Residue by residue: a minibinder against a bacterial 5'-nucleotidase

The target, a 5'-nucleotidase from Pseudomonadota (possibly one domain of it): MRIAFDFDGVIADDSSEQVYKESGLSAFIENEENLANQPANIGPLHKLLKELSTLQKEEIKYQSQNSDYKSRLRLSIVTARNAPAHKRVINSLRAWGIDTINEAFFLGGIEKRRVLEILNPHIFFDDQVTHLEKTADSIASVHIPFGIANKKLDLADQKTPTTADSY
The starting minibinder, 72 residues: NDDDDDVKDIKIYFKPNNENLDEAIELFKYLLKKTSDPDLYKILKIIYRKLEKHKKKVELDESLSKIIKKKQ

Here is the predicted structure of the unmutated complex.
């Protein structure tokens, strides 16, 4: 079973995304560097990821006693974040005791679809519809509709985002 | 359903070749029984129901295809 997660707005809240949207990429990078050693705020699926990591620890313990056992659960982070903002993701996971993540992909301007096609997760969670519209044909993709990116906007002049999120 | 409007807006986009829905359904069923967080429970319940509904649809479509093929 392979499960992939976005970080911002999914595992963490959208506070870092808000800095990006309000003040741009340079302000976002500066904020995340200043807070690199401070865990991100908890998002709607943080506890899910933590429970899944606990299951992985149980699998590792069972495998240490039963060498023919093959791990069934693999967890991946797939995020638009890039260096240097990637440090806070790793430090947050470590501070939360989530130390069993199998892969982490820091894509920057690379579309998530490209990595997700290779990774081929059974399920992918993201808070941004634009990330899911491009991946929906190949993966069971779950839209998590919480946070500022997913406010129900009934404004007639609201436009579809035109730029890939690059952090 | 009686779910929160935000929670009912959770969408799952399925692909035709999802091979491992049974394992995903089993996992989310287990998590529903284990979790005590009411907000996470609501999210898991919606995902679990959508996974089960999709599996039942796929099983029905496959069963109908077998019946039609045998009659030919």
């Amino acid at each position: 079973m392979r499960i992939a997660f976005d970080f911002d707005g999914v595992i963490a809240d959208d506070s870092s995304e808000q800095v990006y949207k309000e003040s741009g990429l340079s302000a976002f990078i500066e904020n995340e560097e200043n807070l690199a050693n401070q865990p991100a705020n908890i998002g709607p699926l943080h506890k899910l990821l933590k429970e899944l990591s606990t299951l992985q620890k149980e699998e590792i313990k069972y495998q240490s006693q039963n060498s023919d056992y093959k791990s069934r659960l693999r967890l991946s982070i797939v995020t638009a974040r890039n260096a240097p903002a990637h440090k806070r993701v790793i430090n947050s996971l470590r501070a939360w005791g989530i130390d069993t993540i199998n892969e982490a992909f820091f894509l920057g301007g690379i579309e998530k679809r490209r990595v997700l096609e290779i990774l081929n997760p059974h399920i992918f969670f993201d808070d941004q519809v634009t990330h899911l519209e491009k991946t929906a044909d190949s993966i069971a993709s779950v839209h998590i509709p919480f946070g500022i990116a997913n406010k129900k906007l009934d404004l007639a002049d609201q436009k579809t985002p035109t730029t890939a999120d690059s952090y | 359903n009686d779910d929160d409007d935000d929670v009912k807006d959770i969408k799952i986009y399925f692909k035709p070749n999802n091979e491992n829905l049974d394992e995903a359904i089993e996992l989310f069923k287990y998590l529903l029984k284990k979790t005590s967080d009411p907000d996470l429970y609501k999210i898991l319940k919606i995902i679990y129901r959508k996974l089960e509904k999709h599996k039942k649809k796929v099983e029905l479509d496959e069963s109908l295809s077998k019946i039609i093929k045998k009659k030919q």

5'-Nucleotidases remove phosphate from nucleotides. The site on this one mixes greasy and charged surface. One side is a helix carrying K47, L48, E51, L52, L55 and E58. Beside it lie M1, I3, I123 and F125 on strands, and then a strand running from A140 to I144. Loops frame the site: G43 to L45, T135 to I139, and P145 with F146.

The starting binder lays a loop, residues 10 to 16, along the target's A140 to I144 strand, where the backbones of K11 and Y13 hydrogen-bond to those of H143 and S141. Its second helix covers M1, I123, L52 and L55, and its third sits near K47 and L48. All structures and rankings here are computed predictions, not laboratory measurements. Each mutant is compared with the template, the best design so far.

The first mutant combines F28H and L31I, both on the binder's second helix. F28 rests against the target's I123, while L31 lies loosely near L48, E51 and L52. The mutant ranks far lower than the template, which stays as it is. The model no longer settles on a clear binding arrangement, so there are no new contacts to read. A likely factor is that histidine is more polar than phenylalanine and suits a greasy patch less well, though the two changes can't be separated.

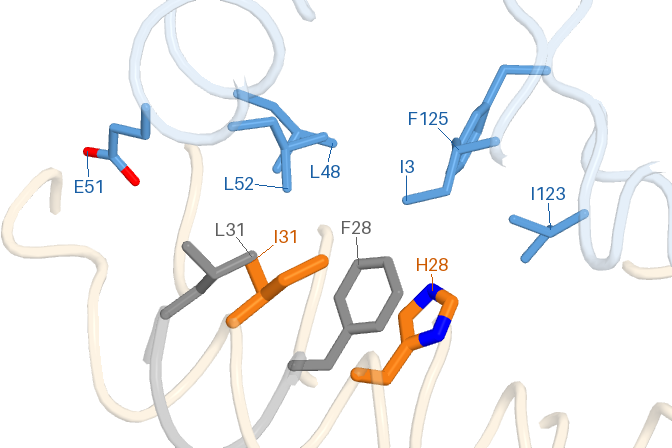
F28H and L31I with target residues I3, L48, E51, L52, I123 and F125; old side chains are gray, new ones orange and the target's residues blue. In every panel, a dashed line is a polar contact in that particular model; the discussion ignores those that don't recur across predictions.

Next come Y13T and K15L, both in the binding loop. Y13 lies against L132 and S141 of the target and shares a backbone hydrogen bond with S141; K15 sits against D137. Predicted affinity decreases sharply, and the template is kept. T13 retains the backbone bond but loses the side-chain contacts, and L15 only grazes S138, I139 and A140. The pair probably suffers from giving up an aromatic ring and a positive charge near an acidic residue.

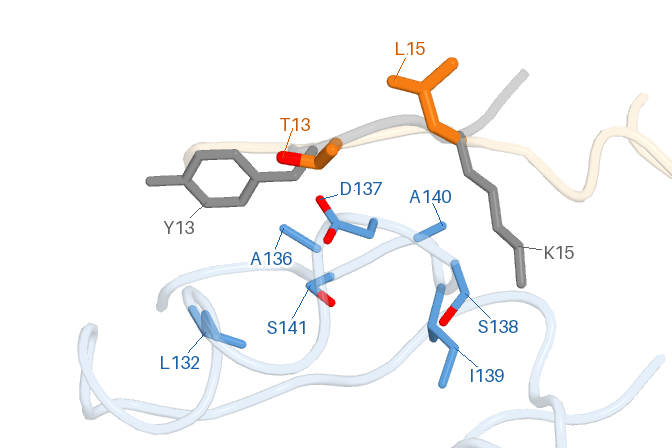
Y13T and K15L with target residues L132, A136, D137, S138, I139, A140 and S141.

K15 is changed again, this time to aspartate, together with Y30Q on the second helix. K15 still neighbors D137, and Y30 leans on the target's L55. This mutant underperforms the template in silico by a wide margin and is dropped. Again the predicted complex has no dependable arrangement. Placing a negative charge near the negative D137 is a plausible problem, but Y30Q also removes an aromatic ring, and the share of each is unknown.

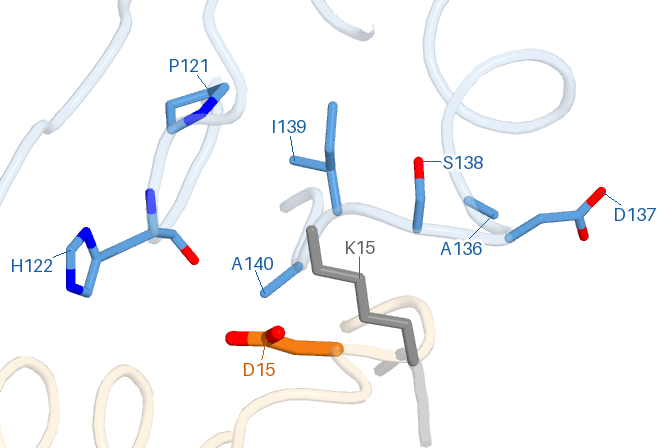
K15D with target residues P121, H122, A136, D137, S138, I139 and A140.

A single change follows: I10A, at the start of the binding loop, where I10 covers the target's P145. Against the template, the mutant ranks far lower, so isoleucine remains. The binding arrangement becomes too uncertain to interpret. Since nothing else changed, the loss belongs to this position in this background, and the likely reason is that alanine offers much less greasy surface.

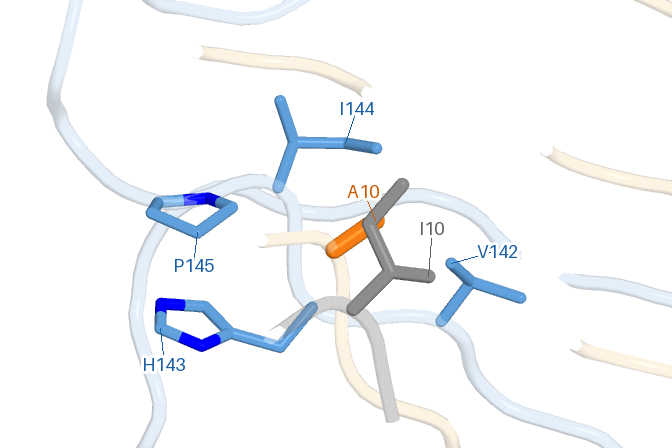
I10A with target residues V142, H143, I144 and P145.

K11E and E23M are tried together. K11 holds H143 through its backbone, while E23, on the second helix, touches M1 and forms a salt bridge with the target's R72. Predicted affinity decreases, and neither change is carried forward. E11 keeps the backbone bond, and M23 keeps M1 but cannot keep the salt bridge. Losing that charge pairing may contribute, even though neighboring L27 and F28 gain contacts with M1 and F125.

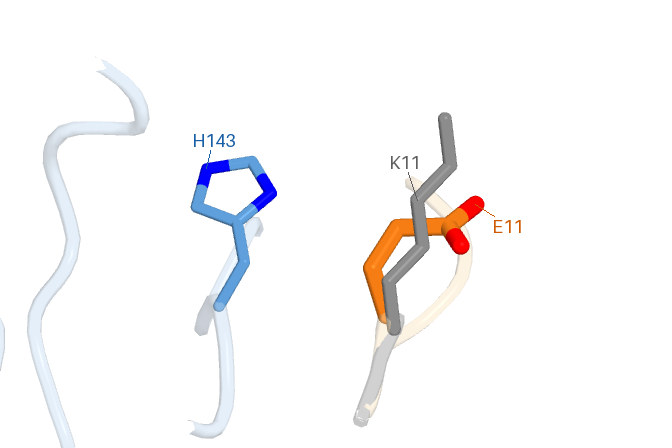
K11E with target residue H143.

D3Y and A24I come next. D3, on the first helix, has no steady contact with the target; A24, on the second, touches M1. The mutant outperforms the template in silico and becomes the new template. I24 now reaches H122 and I123, L27 picks up M1, and I43 meets P44, while I47 lets go of F125. Y3 still has no steady contact. The larger greasy side chain at position 24 probably helps, although the pair was never split.

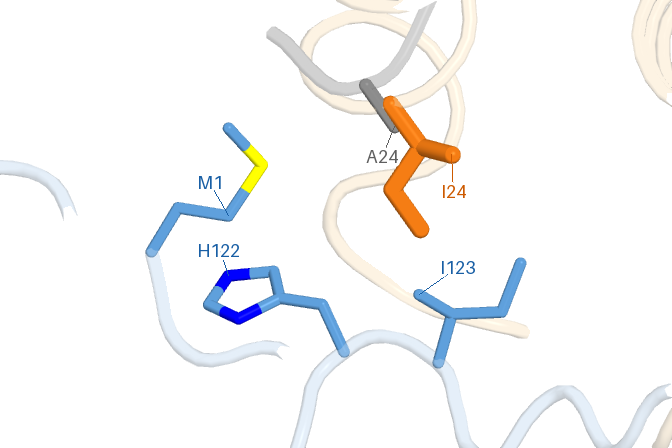
A24I with target residues M1, H122 and I123.

Now F14K in the loop is paired with N20K on the second helix. F14 sits against A140, and N20 hydrogen-bonds to H122. In the ranking the mutant is level with the template, which therefore stays. The pose shifts. K14 forms a salt bridge with D137 and a hydrogen bond to the backbone of E133, while K20 trades its bond with H122 for one with N120. Lysine's charge suits D137, but any benefit may be offset elsewhere, for instance by L31 leaving L52.

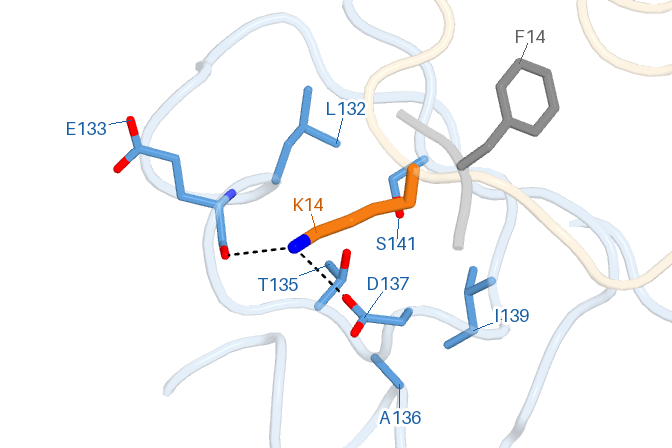
F14K with target residues L132, E133, T135, A136, D137, I139 and S141.

I12L is joined by I43A. I12, in the loop, rests on V142; I43, on the third helix, touches P44 and L45. Predicted affinity decreases, and both isoleucines stay in the template. L12 still covers V142, but A43 has no steady contact. The smaller alanine probably leaves the P44 and L45 side less well covered, though I12L could also carry some of the cost.

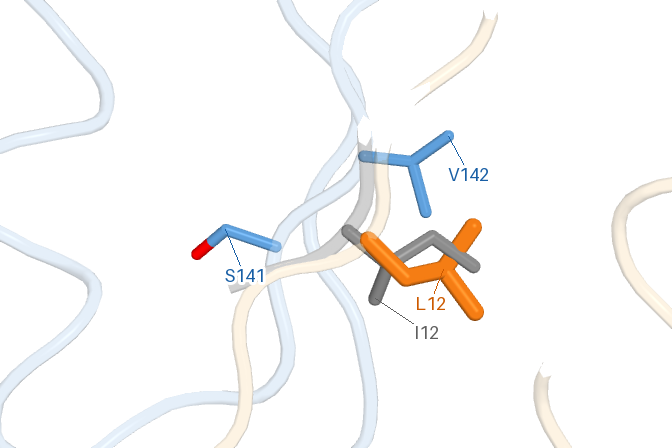
I12L with target residues S141 and V142.

D4Q and D37Q each remove a negative charge. D4, on the first helix, makes no steady contact, while D37, in the loop before the third helix, pairs its charge with the target's K47. The mutant ranks about equal to the template, so the aspartates stay. Q37 keeps hold of K47 through a hydrogen bond, which may be why losing the salt bridge costs so little in the prediction.

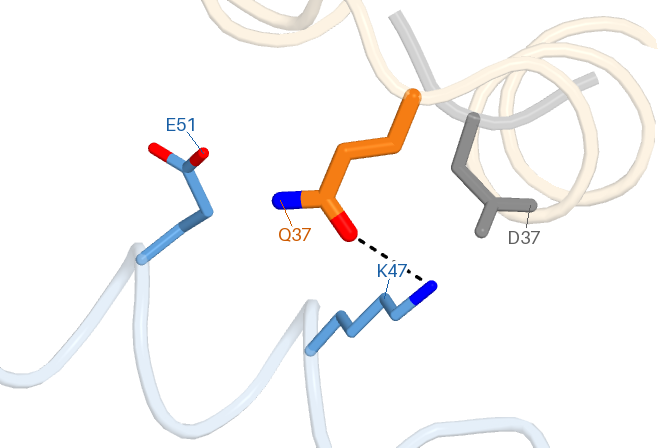
D37Q with target residues K47 and E51.

The loop is revisited with I10V and I12L. In the current template I10 lies lightly against V142, H143 and P145, and I12 covers V142. This mutant ranks lower, and the template is unchanged. V10 rests on P145, L12 still covers V142, and K15 even gains a hydrogen bond to the backbone of S138. These contacts do not explain the drop; a slightly poorer fit of the reshaped side chains is possible but not visible in them.

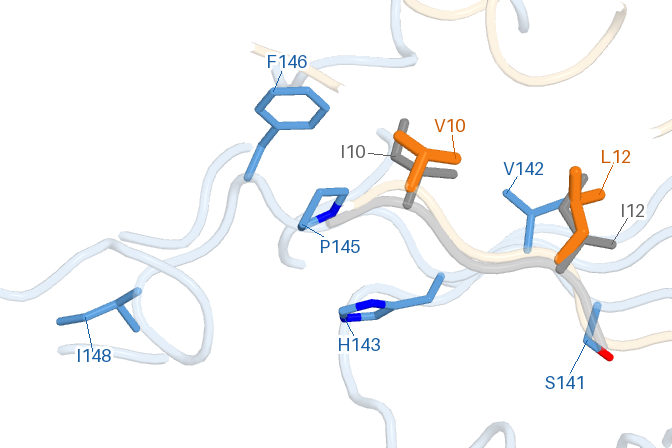
I10V and I12L with target residues S141, V142, H143, P145, F146 and I148.

D6Y and K11T are next. D6, on the first helix, has no steady contact with the target, and K11 still holds H143 by its backbone. Predicted affinity increases, and both changes enter the template. Y6 now covers P44, I144, P145 and F146, Y3 reaches F146, and T11 preserves the backbone bond. An aromatic ring in place of a charge suits this greasy corner, which is the likeliest source of the gain, though K11T came along with it.

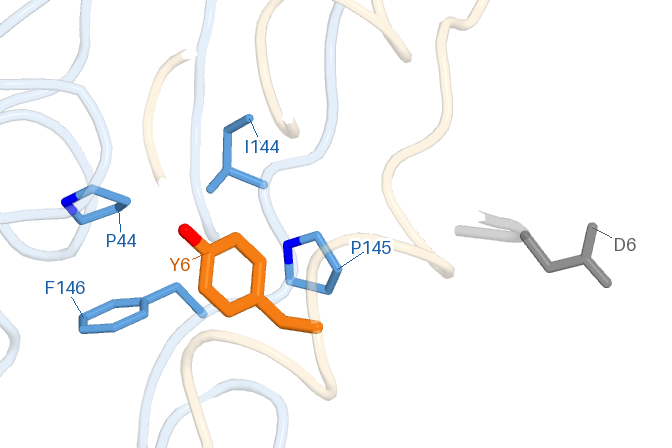
D6Y with target residues P44, I144, P145 and F146, the old binder laid onto the new pose.

D9E, alone, lengthens an acidic side chain on the first helix that sits lightly by P145. The result is a tie with the template, and D9 is kept. E9 meets P145 more firmly, but I10 loses that same proline, I43 loses P44 and L44 loses L48. The added reach seems to be balanced by these losses.

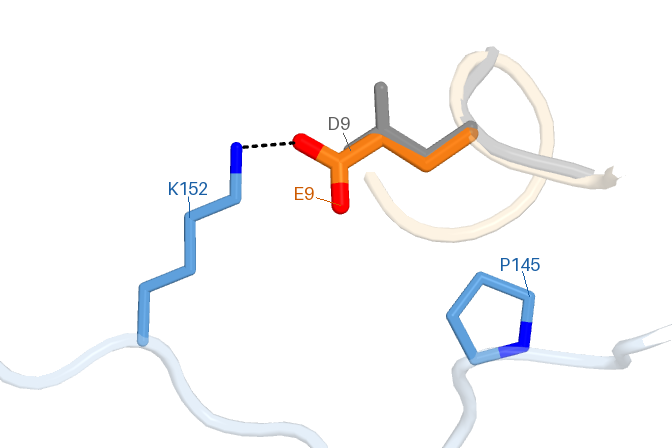
D9E with target residues P145 and K152.

Two tyrosines are put to the test in Y6D plus Y13D. Y6 covers P44, I144, P145 and F146; Y13 touches L132 and S141 and bonds to S141 through its backbone. The mutant underperforms the template in silico, and both tyrosines remain. D6 keeps only a light touch on P145, and D13 keeps only the backbone bond. Swapping aromatic surface for negative charge probably weakens the predicted fit, with the split between the two sites unknown.

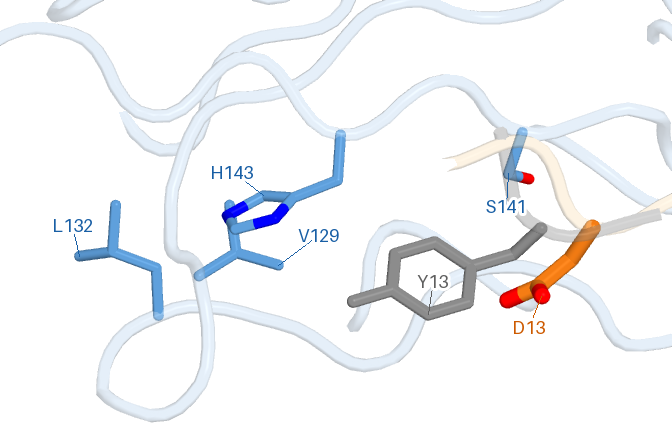
Y13D with target residues V129, L132, S141 and H143.

I10A and F14K, both seen before in other company, are now combined. I10 rests on I144 and P145, and F14 on A140. The mutant ranks higher than the template and replaces it. K14 hydrogen-bonds to the backbone of E133 and T135 and lies against D137. A10 touches its neighbors only lightly, while Y3 gains a hydrogen bond to the backbone of I42. Lysine's polar contacts may outweigh the smaller residue at position 10, whose cost appears to depend on the background.

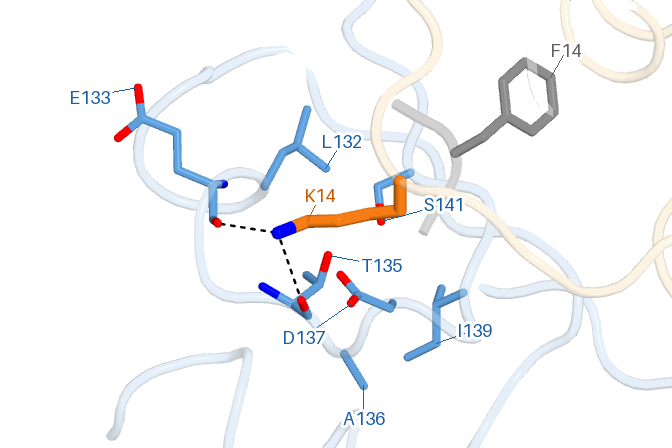
F14K with target residues L132, E133, T135, A136, D137, I139 and S141.

T11Q and K14R follow. T11 bonds to H143 through its backbone, and K14 reaches the backbone of E133 and T135 and the side of D137. Predicted affinity decreases, so the template holds. Q11 keeps its backbone bond, and R14 actually makes more hydrogen bonds, adding L132 and the side chain of T135. The contacts therefore don't explain the lower rank, and neither change can be singled out.

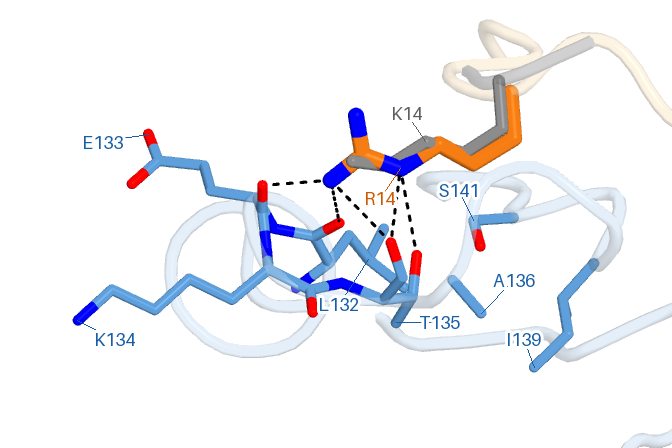
K14R with target residues L132, E133, K134, T135, A136, I139 and S141.

P16G changes one residue at the end of the binding loop, where P16 sits against S138 and A140. The mutant outperforms the template in silico and takes its place. G16 forms a backbone hydrogen bond with D137, and neighboring N17 forms one with S138, while K14 loses T135 and D37 loses its contact with K47. Glycine is more flexible than proline, which may let the loop follow the target's backbone more closely.

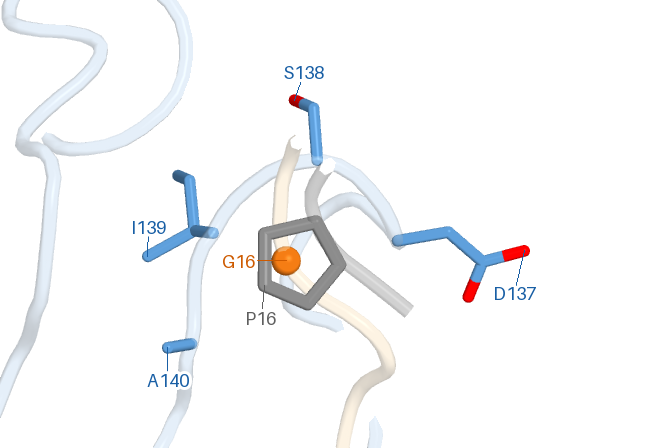
P16G with target residues D137, S138, I139 and A140.

That mutant is the best design overall, and it ranks far higher than the starting binder. It carries D3Y, D6Y, I10A, K11T, F14K, P16G and A24I: NDYDDYVKDATIYKKGNNENLDEIIELFKYLLKKTSDPDLYKILKIIYRKLEKHKKKVELDESLSKIIKKKQ

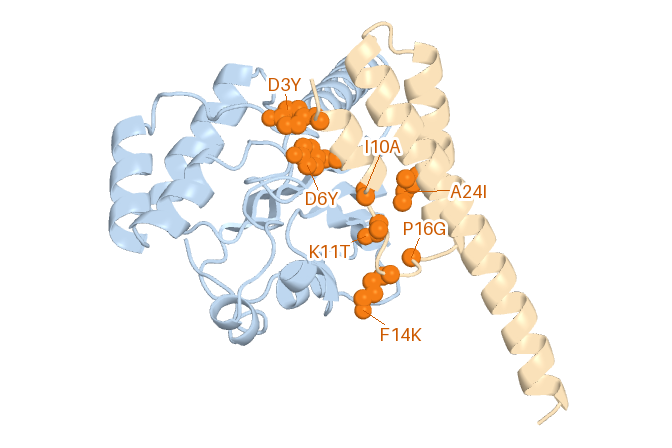
The whole final complex, target pale blue and binder pale orange, with side chains that differ from the start as orange spheres.

What does this target want from a binder? The predictions favor a loop that bonds backbone to backbone along H143, S141, S138 and D137, using positions 11, 13, 16 and 17. Glycine at 16 is the best-supported choice there, because it was tested alone. At 11 the backbone bond survives every side chain tried, yet two of those mutants rank lower, so the bond alone is not enough.

Around that loop, charge should match the target. Lysine at 14 suits the acidic D137 and the nearby exposed backbone, though its gain came only alongside I10A, and arginine ranked lower in a pair. Lysine at 15 is worth keeping: both mutants that replaced it fell far, each with a second change. Near K47, an acidic residue at 37 fits, and glutamine appears tolerable.

Greasy and aromatic side chains belong at the P44, P145 and F146 corner and over M1, H122 and I123. Tyrosines at 3 and 6, tyrosine at 13, isoleucine at 24 and phenylalanine at 28 fill these roles, with the caveat that each was tested only in pairs. Position 10 depends on context: alanine is costly in the starting design but acceptable beside K14 and the two added tyrosines.

The predictions advise against acidic residues facing D137, polar or charged replacements for the buried aromatics, and leucine at 12, which ranked lower in both pairs that included it. Counting contacts is not a safe guide by itself, as the arginine at 14 shows.